# Design review: a minibinder for 2,4-dihydroxyhept-2-ene-1,7-dioic acid aldolase

The starting design is an 83-residue helical minibinder against 2,4-dihydroxyhept-2-ene-1,7-dioic acid aldolase from the Patescibacteria group, possibly a single domain of it. All structures and binding outcomes here are computed, not measured.

Target: MEGAQFDRWNDKKKVINFEGSYPHFLQGQIWWAQLGQNIATEVTGKGKDFLRPVVVVQRVYGNACLAVPLTTIQRRGDYYFSFNDLKGSAQYALLAQVRYLDGKRLKYQRSDIKKDDLGRLQDALCALIKK

Starting design: QMSLREQYDLFLLIMDLAFALSEGQITKDQFVAKLRGSVTSPDAKRGAERFIRRLRGAGSTAADYQRLMVDYAEGFDRQIARQ

This is the structural model for those sequences.
């Protein structure tokens, strides 16, 4: 990955921080979030806006959330949670990469995770933390 | 022309497929087949075919697909802003 992508992300961060607005978001929603260009194995967002889908696992502090990033690449094991979205497409949640996101990072509402899947995802996340 | 709801539905469908394409999980041909199979109204089909022409004209690297995603999202934002 070229150093220029890190510089572009730094410029985008300033825009998000100073000019971004807060969408209305709720637990159990899936959002395209601006995750940025990150370090090594940390997931990145894609494209100019550095976007990746995330599940809002829990709202915190009114305008922020704990979120789990998604990939379409099949993953197995305790670090991952597999579910089908509402359109039947397989999604894989990167449990080990759960993170705090300010609400200004949430750009497009994508869909919802099913309530039963949210509960199972939350259980898997807690189990990972307690192992 | 498409309603605002149809415009958003098509946008989200294309974003989902482009993300899978950029992750190497589907090919251009699979993208086209899935997109054509998912749109039903004549206006949505015309919108899908416009994007397919852009996809076929683009290069086939992950970087090319990411650029296409960016250009598409930027165009969508402008389209909605005019309404």

Residues belong to the binder unless marked as the target's. On helix 1, Phe11 meets target Tyr108, Met15 and Phe19 cover target Trp32, and Asp16 pairs with target Arg110. Glu23 and Gln25 reach the region around target Thr72. On helix 4, Glu74 and Asp77 form salt bridges with target Lys48 and Lys107, respectively.

## Tyr8Arg + Gln25Ser

Tyr8Arg + Gln25Ser gives a large predicted improvement over the start and becomes the current lead. Position 8, on helix 1, has no steady contact either way. In the loop, Ser25 gives up glutamine's packing on target Ile73 but hydrogen-bonds to target Thr72, which Ala20 now also touches. A short hydroxyl side chain may suit that threonine, though neither mutation is isolated.

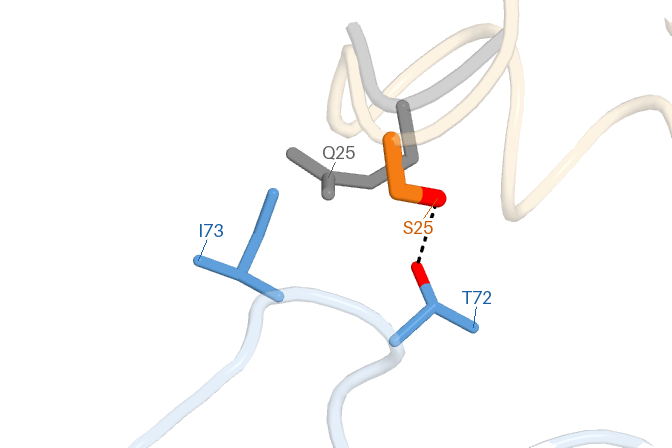
Gln25Ser beside target Thr72 and Ile73, with the old side chain gray, the new one orange and target residues blue. Each close-up shows one of several predicted models, with close polar atoms joined by dashes; the description keeps to bonds found in a majority of the models.

## Leu12Tyr + Glu23Ser + Val70Asn

This variant is predicted to reduce affinity sharply. It has no reliable pose, so only the old contacts can guide us. Leu12 grazes the target, and Val70 rests on target Gly47 and Lys48. Glu23 bridges to target Arg52 and hydrogen-bonds to target Thr71 and Thr72. Serine lacks the charge and reach for that network, making it the likeliest cause.

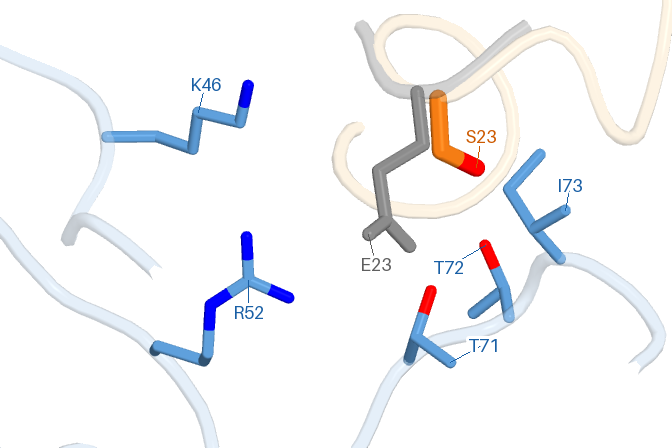
Glu23Ser, overlaid on the earlier design's pose, with target Lys46, Arg52, Thr71, Thr72 and Ile73.

## Phe11Met + Leu13Val + Phe76Pro

Predicted affinity holds about level, and the lead stays. Met11 takes over the packing on target Tyr108. Val13 loses a faint touch on target Lys87, and Pro76, on helix 4, leaves the tyrosine. Met15 now reaches that ring, perhaps compensating.

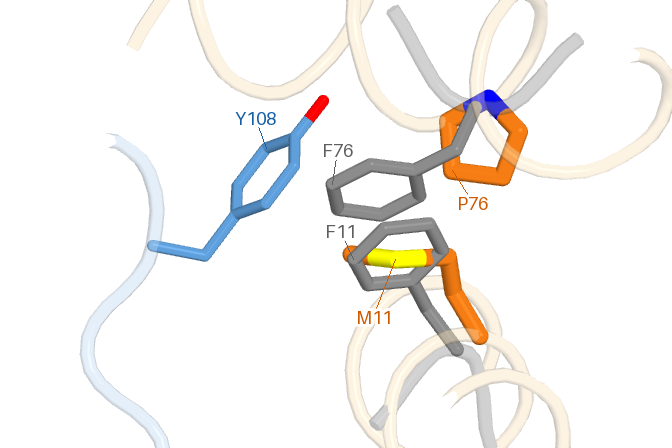
Phe11Met and Phe76Pro around target Tyr108.

## Phe19Leu + Glu23Met + Asp77Ser

In the models, this variant binds far less favorably than the current lead. No trustworthy pose emerges. It removes the Phe19 ring from among target Trp32, Lys46, Arg52, Pro53 and Thr72, along with the acids that pair with target Arg52 and Lys107. Any of these losses could be responsible.

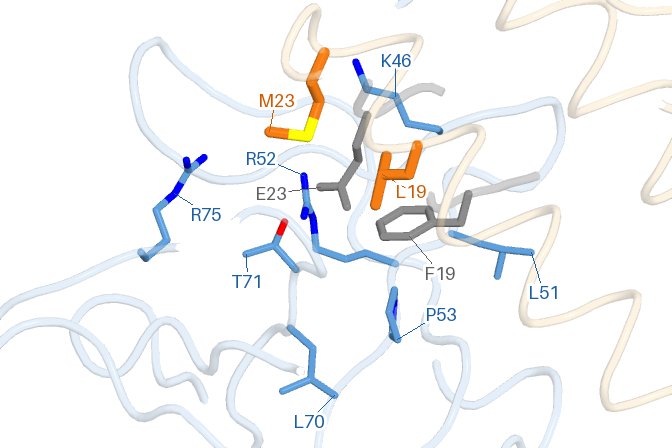
Phe19Leu and Glu23Met with target Lys46, Leu51, Arg52, Pro53, Leu70, Thr71 and Arg75.

## Ser25Gln + Glu74Lys + Phe76His

This variant is dropped, with weaker predicted binding. Gln25 trades the hydrogen bond to target Thr72 for packing on target Ile73. Lys74 loses contact with target Lys48, plausibly through charge repulsion, and His76 no longer packs against target Tyr108.

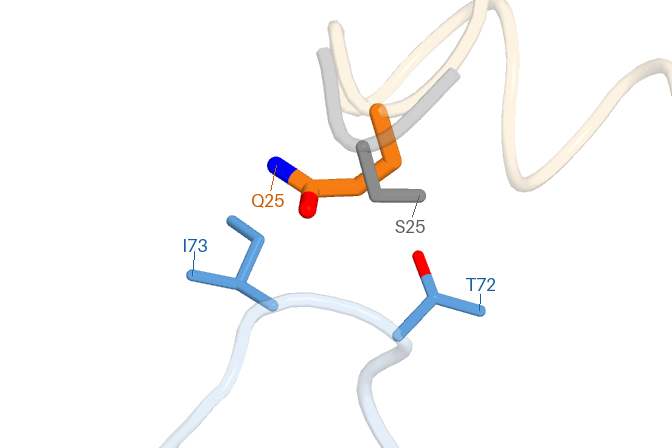
Ser25Gln next to target Thr72 and Ile73.

## Ala20Met + Gln66Tyr + Val70Asp

These mutations bring a predicted improvement and are carried forward. Met20 keeps the contact with target Thr72, and Tyr66 lies against target Lys46, which glutamine only brushed. Asp70 retains valine's packing on target Gly47 and Lys48 and adds a hydrogen bond to the Lys48 backbone. An acid plausibly suits this lysine-rich loop, but the credit belongs to the set.

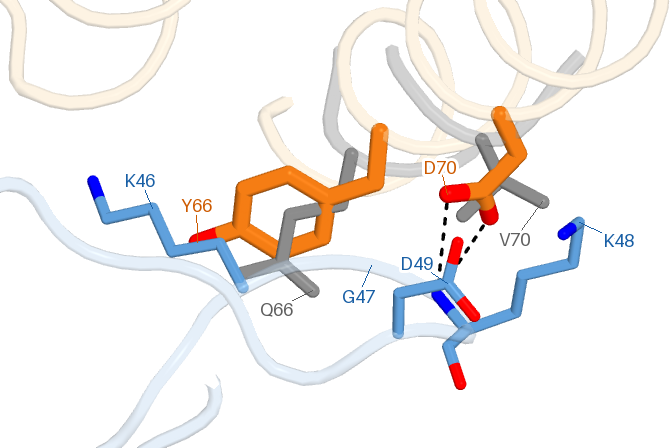
Val70Asp and Gln66Tyr along target Lys46, Gly47, Lys48 and Asp49.

## Leu12Asp + Ser25Gln + Tyr66Gln

This combination is computed to lower affinity. Asp12 gains a salt bridge to target Lys87, Gln25 loses serine's hydrogen bond, and Gln66 still packs on target Lys46. Elsewhere, Phe19 loses target Lys46 and Arg52, Asp16 nears the like-charged target Asp85, and Arg8 loses a hydrogen bond it makes in the lead to the backbone of target Gln109. Those costs may outweigh the new pairing.

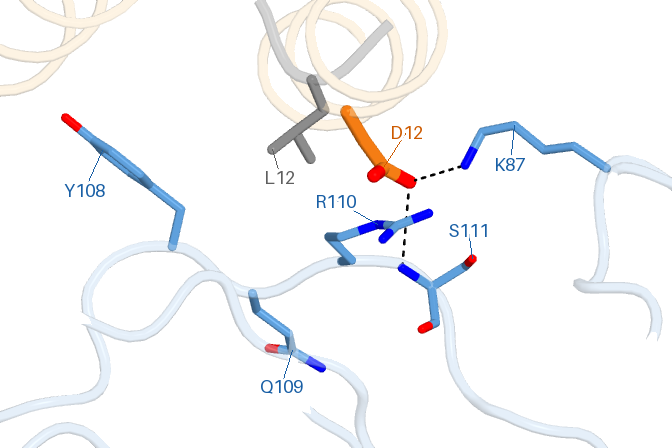
Leu12Asp with target Lys87, Tyr108, Gln109, Arg110 and Ser111.

## Ser22Glu + Phe76Tyr + Arg82Ala

Predicted affinity is essentially maintained, so the lead stands. Glu22, like serine, only skims target Lys46. Tyr76 preserves the aromatic packing on target Tyr108, and position 82 has no steady contact before or after.

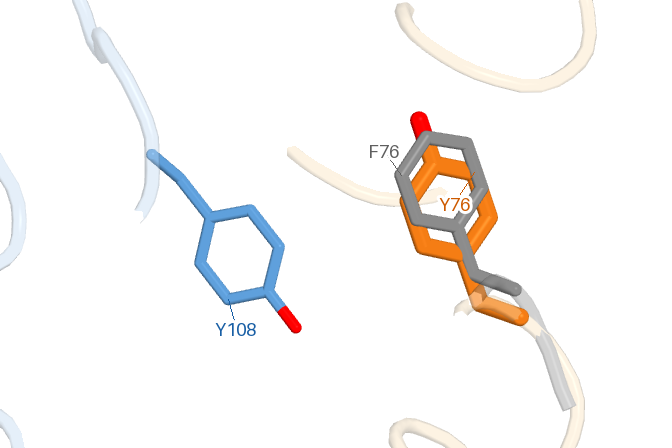
Phe76Tyr against target Tyr108.

## Ser25Gln + Ala44Gln

Modelled binding is less favorable than the current lead's. Position 44, on helix 3, stays off the target. Suspicion therefore falls on Gln25, which again swaps the hydrogen bond to target Thr72 for contact with target Ile73, although an indirect effect of Gln44 remains possible.

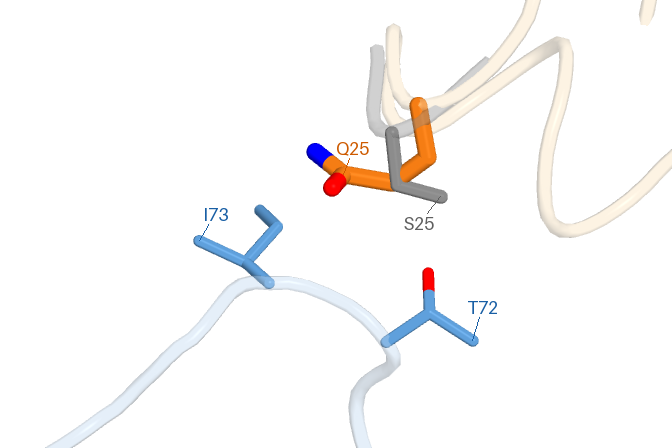
Ser25Gln alongside target Thr72 and Ile73.

## Phe11Tyr + Asp70Lys + Glu74Trp

This variant is set aside, with far weaker predicted binding. Tyr11 only grazes target Tyr108, Lys70 loses the backbone hydrogen bond to target Lys48, and Trp74 finds no steady partner. Removing two acids and adding a positive charge beside a lysine-rich loop is a likely source of the loss.

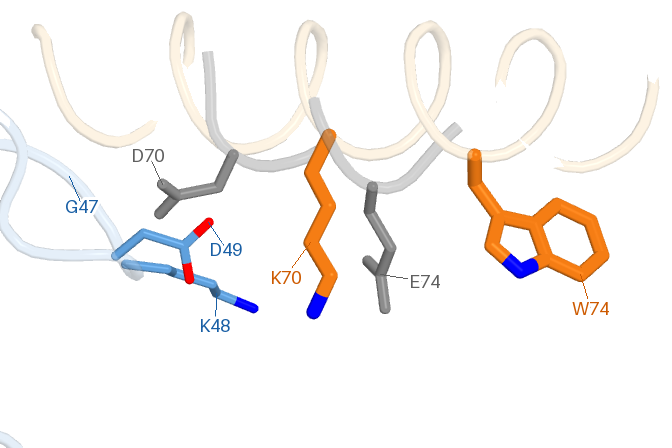
Asp70Lys and Glu74Trp near target Gly47, Lys48 and Asp49.

## Phe11Tyr + Leu12Met + Asp16Glu

The prediction for this set is impaired binding. Tyr11 and Met12 both pack on target Tyr108, while Phe76 loses it and Arg8 loses its backbone hydrogen bond. The longer Glu16 keeps the bridge to target Arg110 and adds one to target Lys87, but approaches target Asp85. Repulsion there may offset the extra salt bridge.

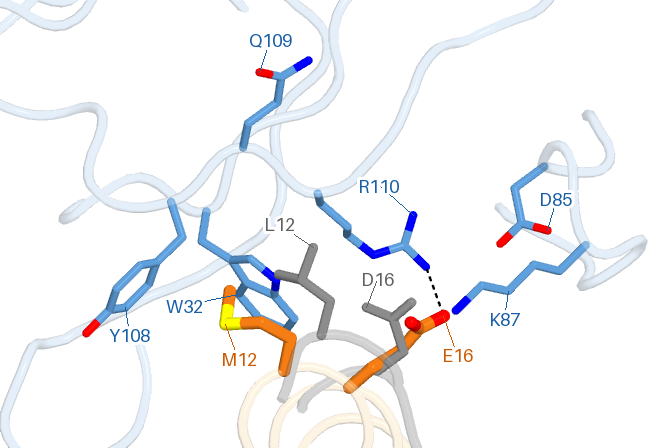
Asp16Glu and Leu12Met with target Trp32, Asp85, Lys87, Tyr108, Gln109 and Arg110.

## Gln1His + Ser25Gln

This pair is predicted to reduce affinity. The N-terminal residue has no steady contact in either form, while Gln25 again forgoes the hydrogen bond to target Thr72. That suggests serine is preferred in this lead.

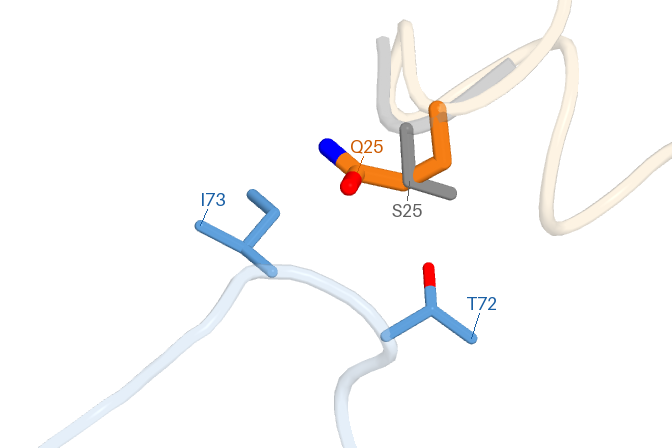
Ser25Gln facing target Thr72 and Ile73.

## Gly24Ala + Asp70Tyr + Phe76Met

Computed affinity worsens. Ala24 loses glycine's slight touch on target Ile73, and Met76 leaves target Tyr108. Tyr70 packs on target Lys46 and Gly47 but gives up the hydrogen bond to target Lys48, so bulk may be a poor substitute for the acid.

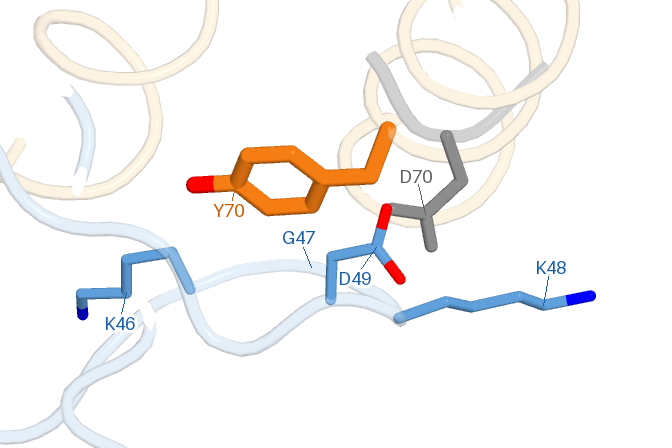
Asp70Tyr beside target Lys46, Gly47, Lys48 and Asp49.

## Ser22Glu + Ser25Gln + Arg67Gln

In the models, this variant binds more favorably and becomes the current lead. Glu22 now packs on target Lys46, which Tyr66 releases, and Gln25 makes its usual exchange. Position 67 has no steady contact either way. A more negative binder may complement this basic surface, but the contacts do not settle it: Glu22 appeared in a neutral variant and Gln25 in several weaker ones. Serine at 25 is evidently not required.

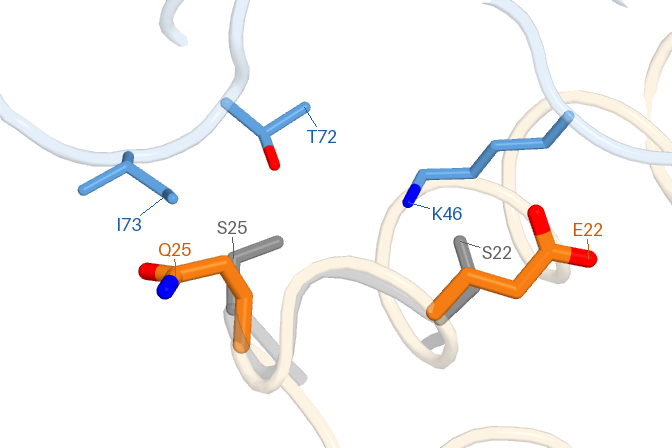
Ser25Gln and Ser22Glu with target Lys46, Thr72 and Ile73.

## Leu13Ile + Asp16Asn + Asp77Glu

This variant is dropped for a large predicted loss. Ile13 just brushes target Lys87. Asn16 reduces the salt bridge with target Arg110 to a hydrogen bond. Glu77 keeps its bonds to target Lys107 and Tyr108 but loses the bridge that Asp77 makes to target Lys48 in the lead. Both charge and reach may matter.

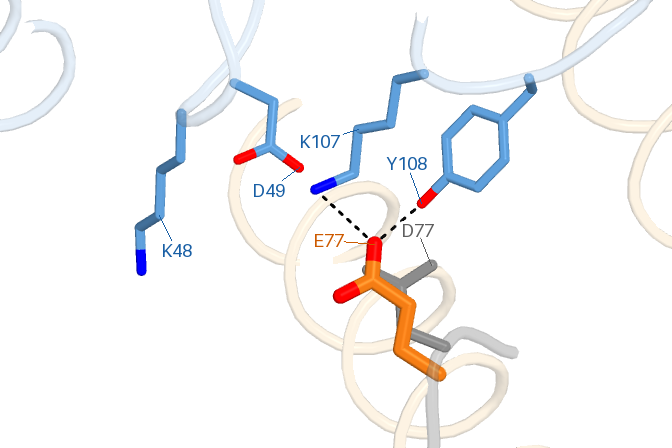
Asp77Glu among target Lys48, Asp49, Lys107 and Tyr108.

## Arg8Ser + Leu13Ile + Met15Leu

Predicted binding falls steeply. Ser8 loses the hydrogen bond to the backbone of target Gln109, and Ile13 has no steady contact. Leu15 keeps target Trp32 and Tyr108 and adds target Leu51. Branched leucine may fit less well than flexible methionine, but the contacts do not clearly explain so large a loss.

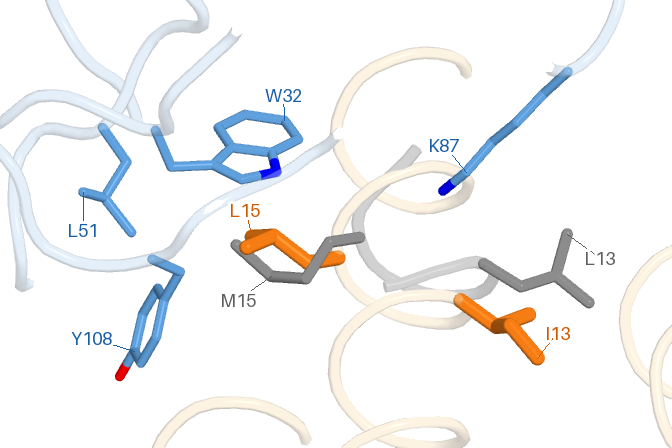
Met15Leu and Leu13Ile with target Trp32, Leu51, Lys87 and Tyr108.

## What this target wants

The best design carries Tyr8Arg + Ala20Met + Ser22Glu + Gln66Tyr + Arg67Gln + Val70Asp, with position 25 back at glutamine. It is predicted to bind far better than the start, with a confidently modelled interface.

Final design: QMSLREQRDLFLLIMDLAFMLEEGQITKDQFVAKLRGSVTSPDAKRGAERFIRRLRGAGSTAADYYQLMDDYAEGFDRQIARQ

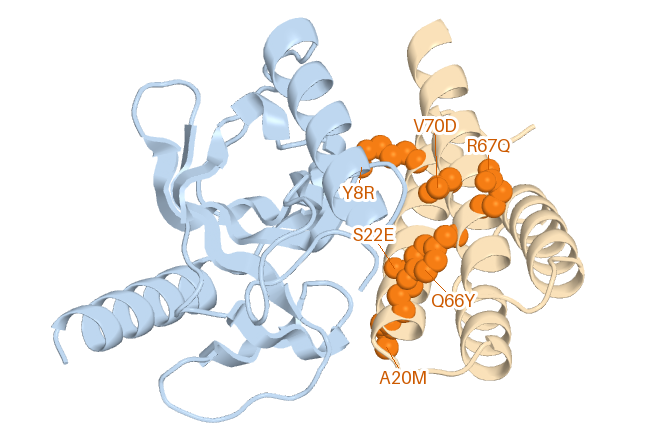
The final complex, with the target pale blue, the binder pale orange and side chains that differ from the start as orange spheres.

The predictions favor a hydrophobic center ringed by acids, though every variant combines mutations, so individual preferences are inferences. Met15 and Phe19 cover target Trp32, while Phe11 and Phe76 pack on target Tyr108. Around them, Asp16 pairs with target Arg110, Glu23 with target Arg52 and the Thr71–Thr72 stretch, and Asp77 with target Lys48 and Lys107. Asp70 and Glu74 also engage target Lys48, and Arg8 reaches the backbone of target Gln109.

Positions 11 and 76 tolerate some substitution, and the choice at 25 seems to depend on context. The models disfavor variants that neutralize the acids at 16, 23 or 77, lengthen those at 16 or 77, put leucine at 15 or 19, or place lysine at 70 or 74.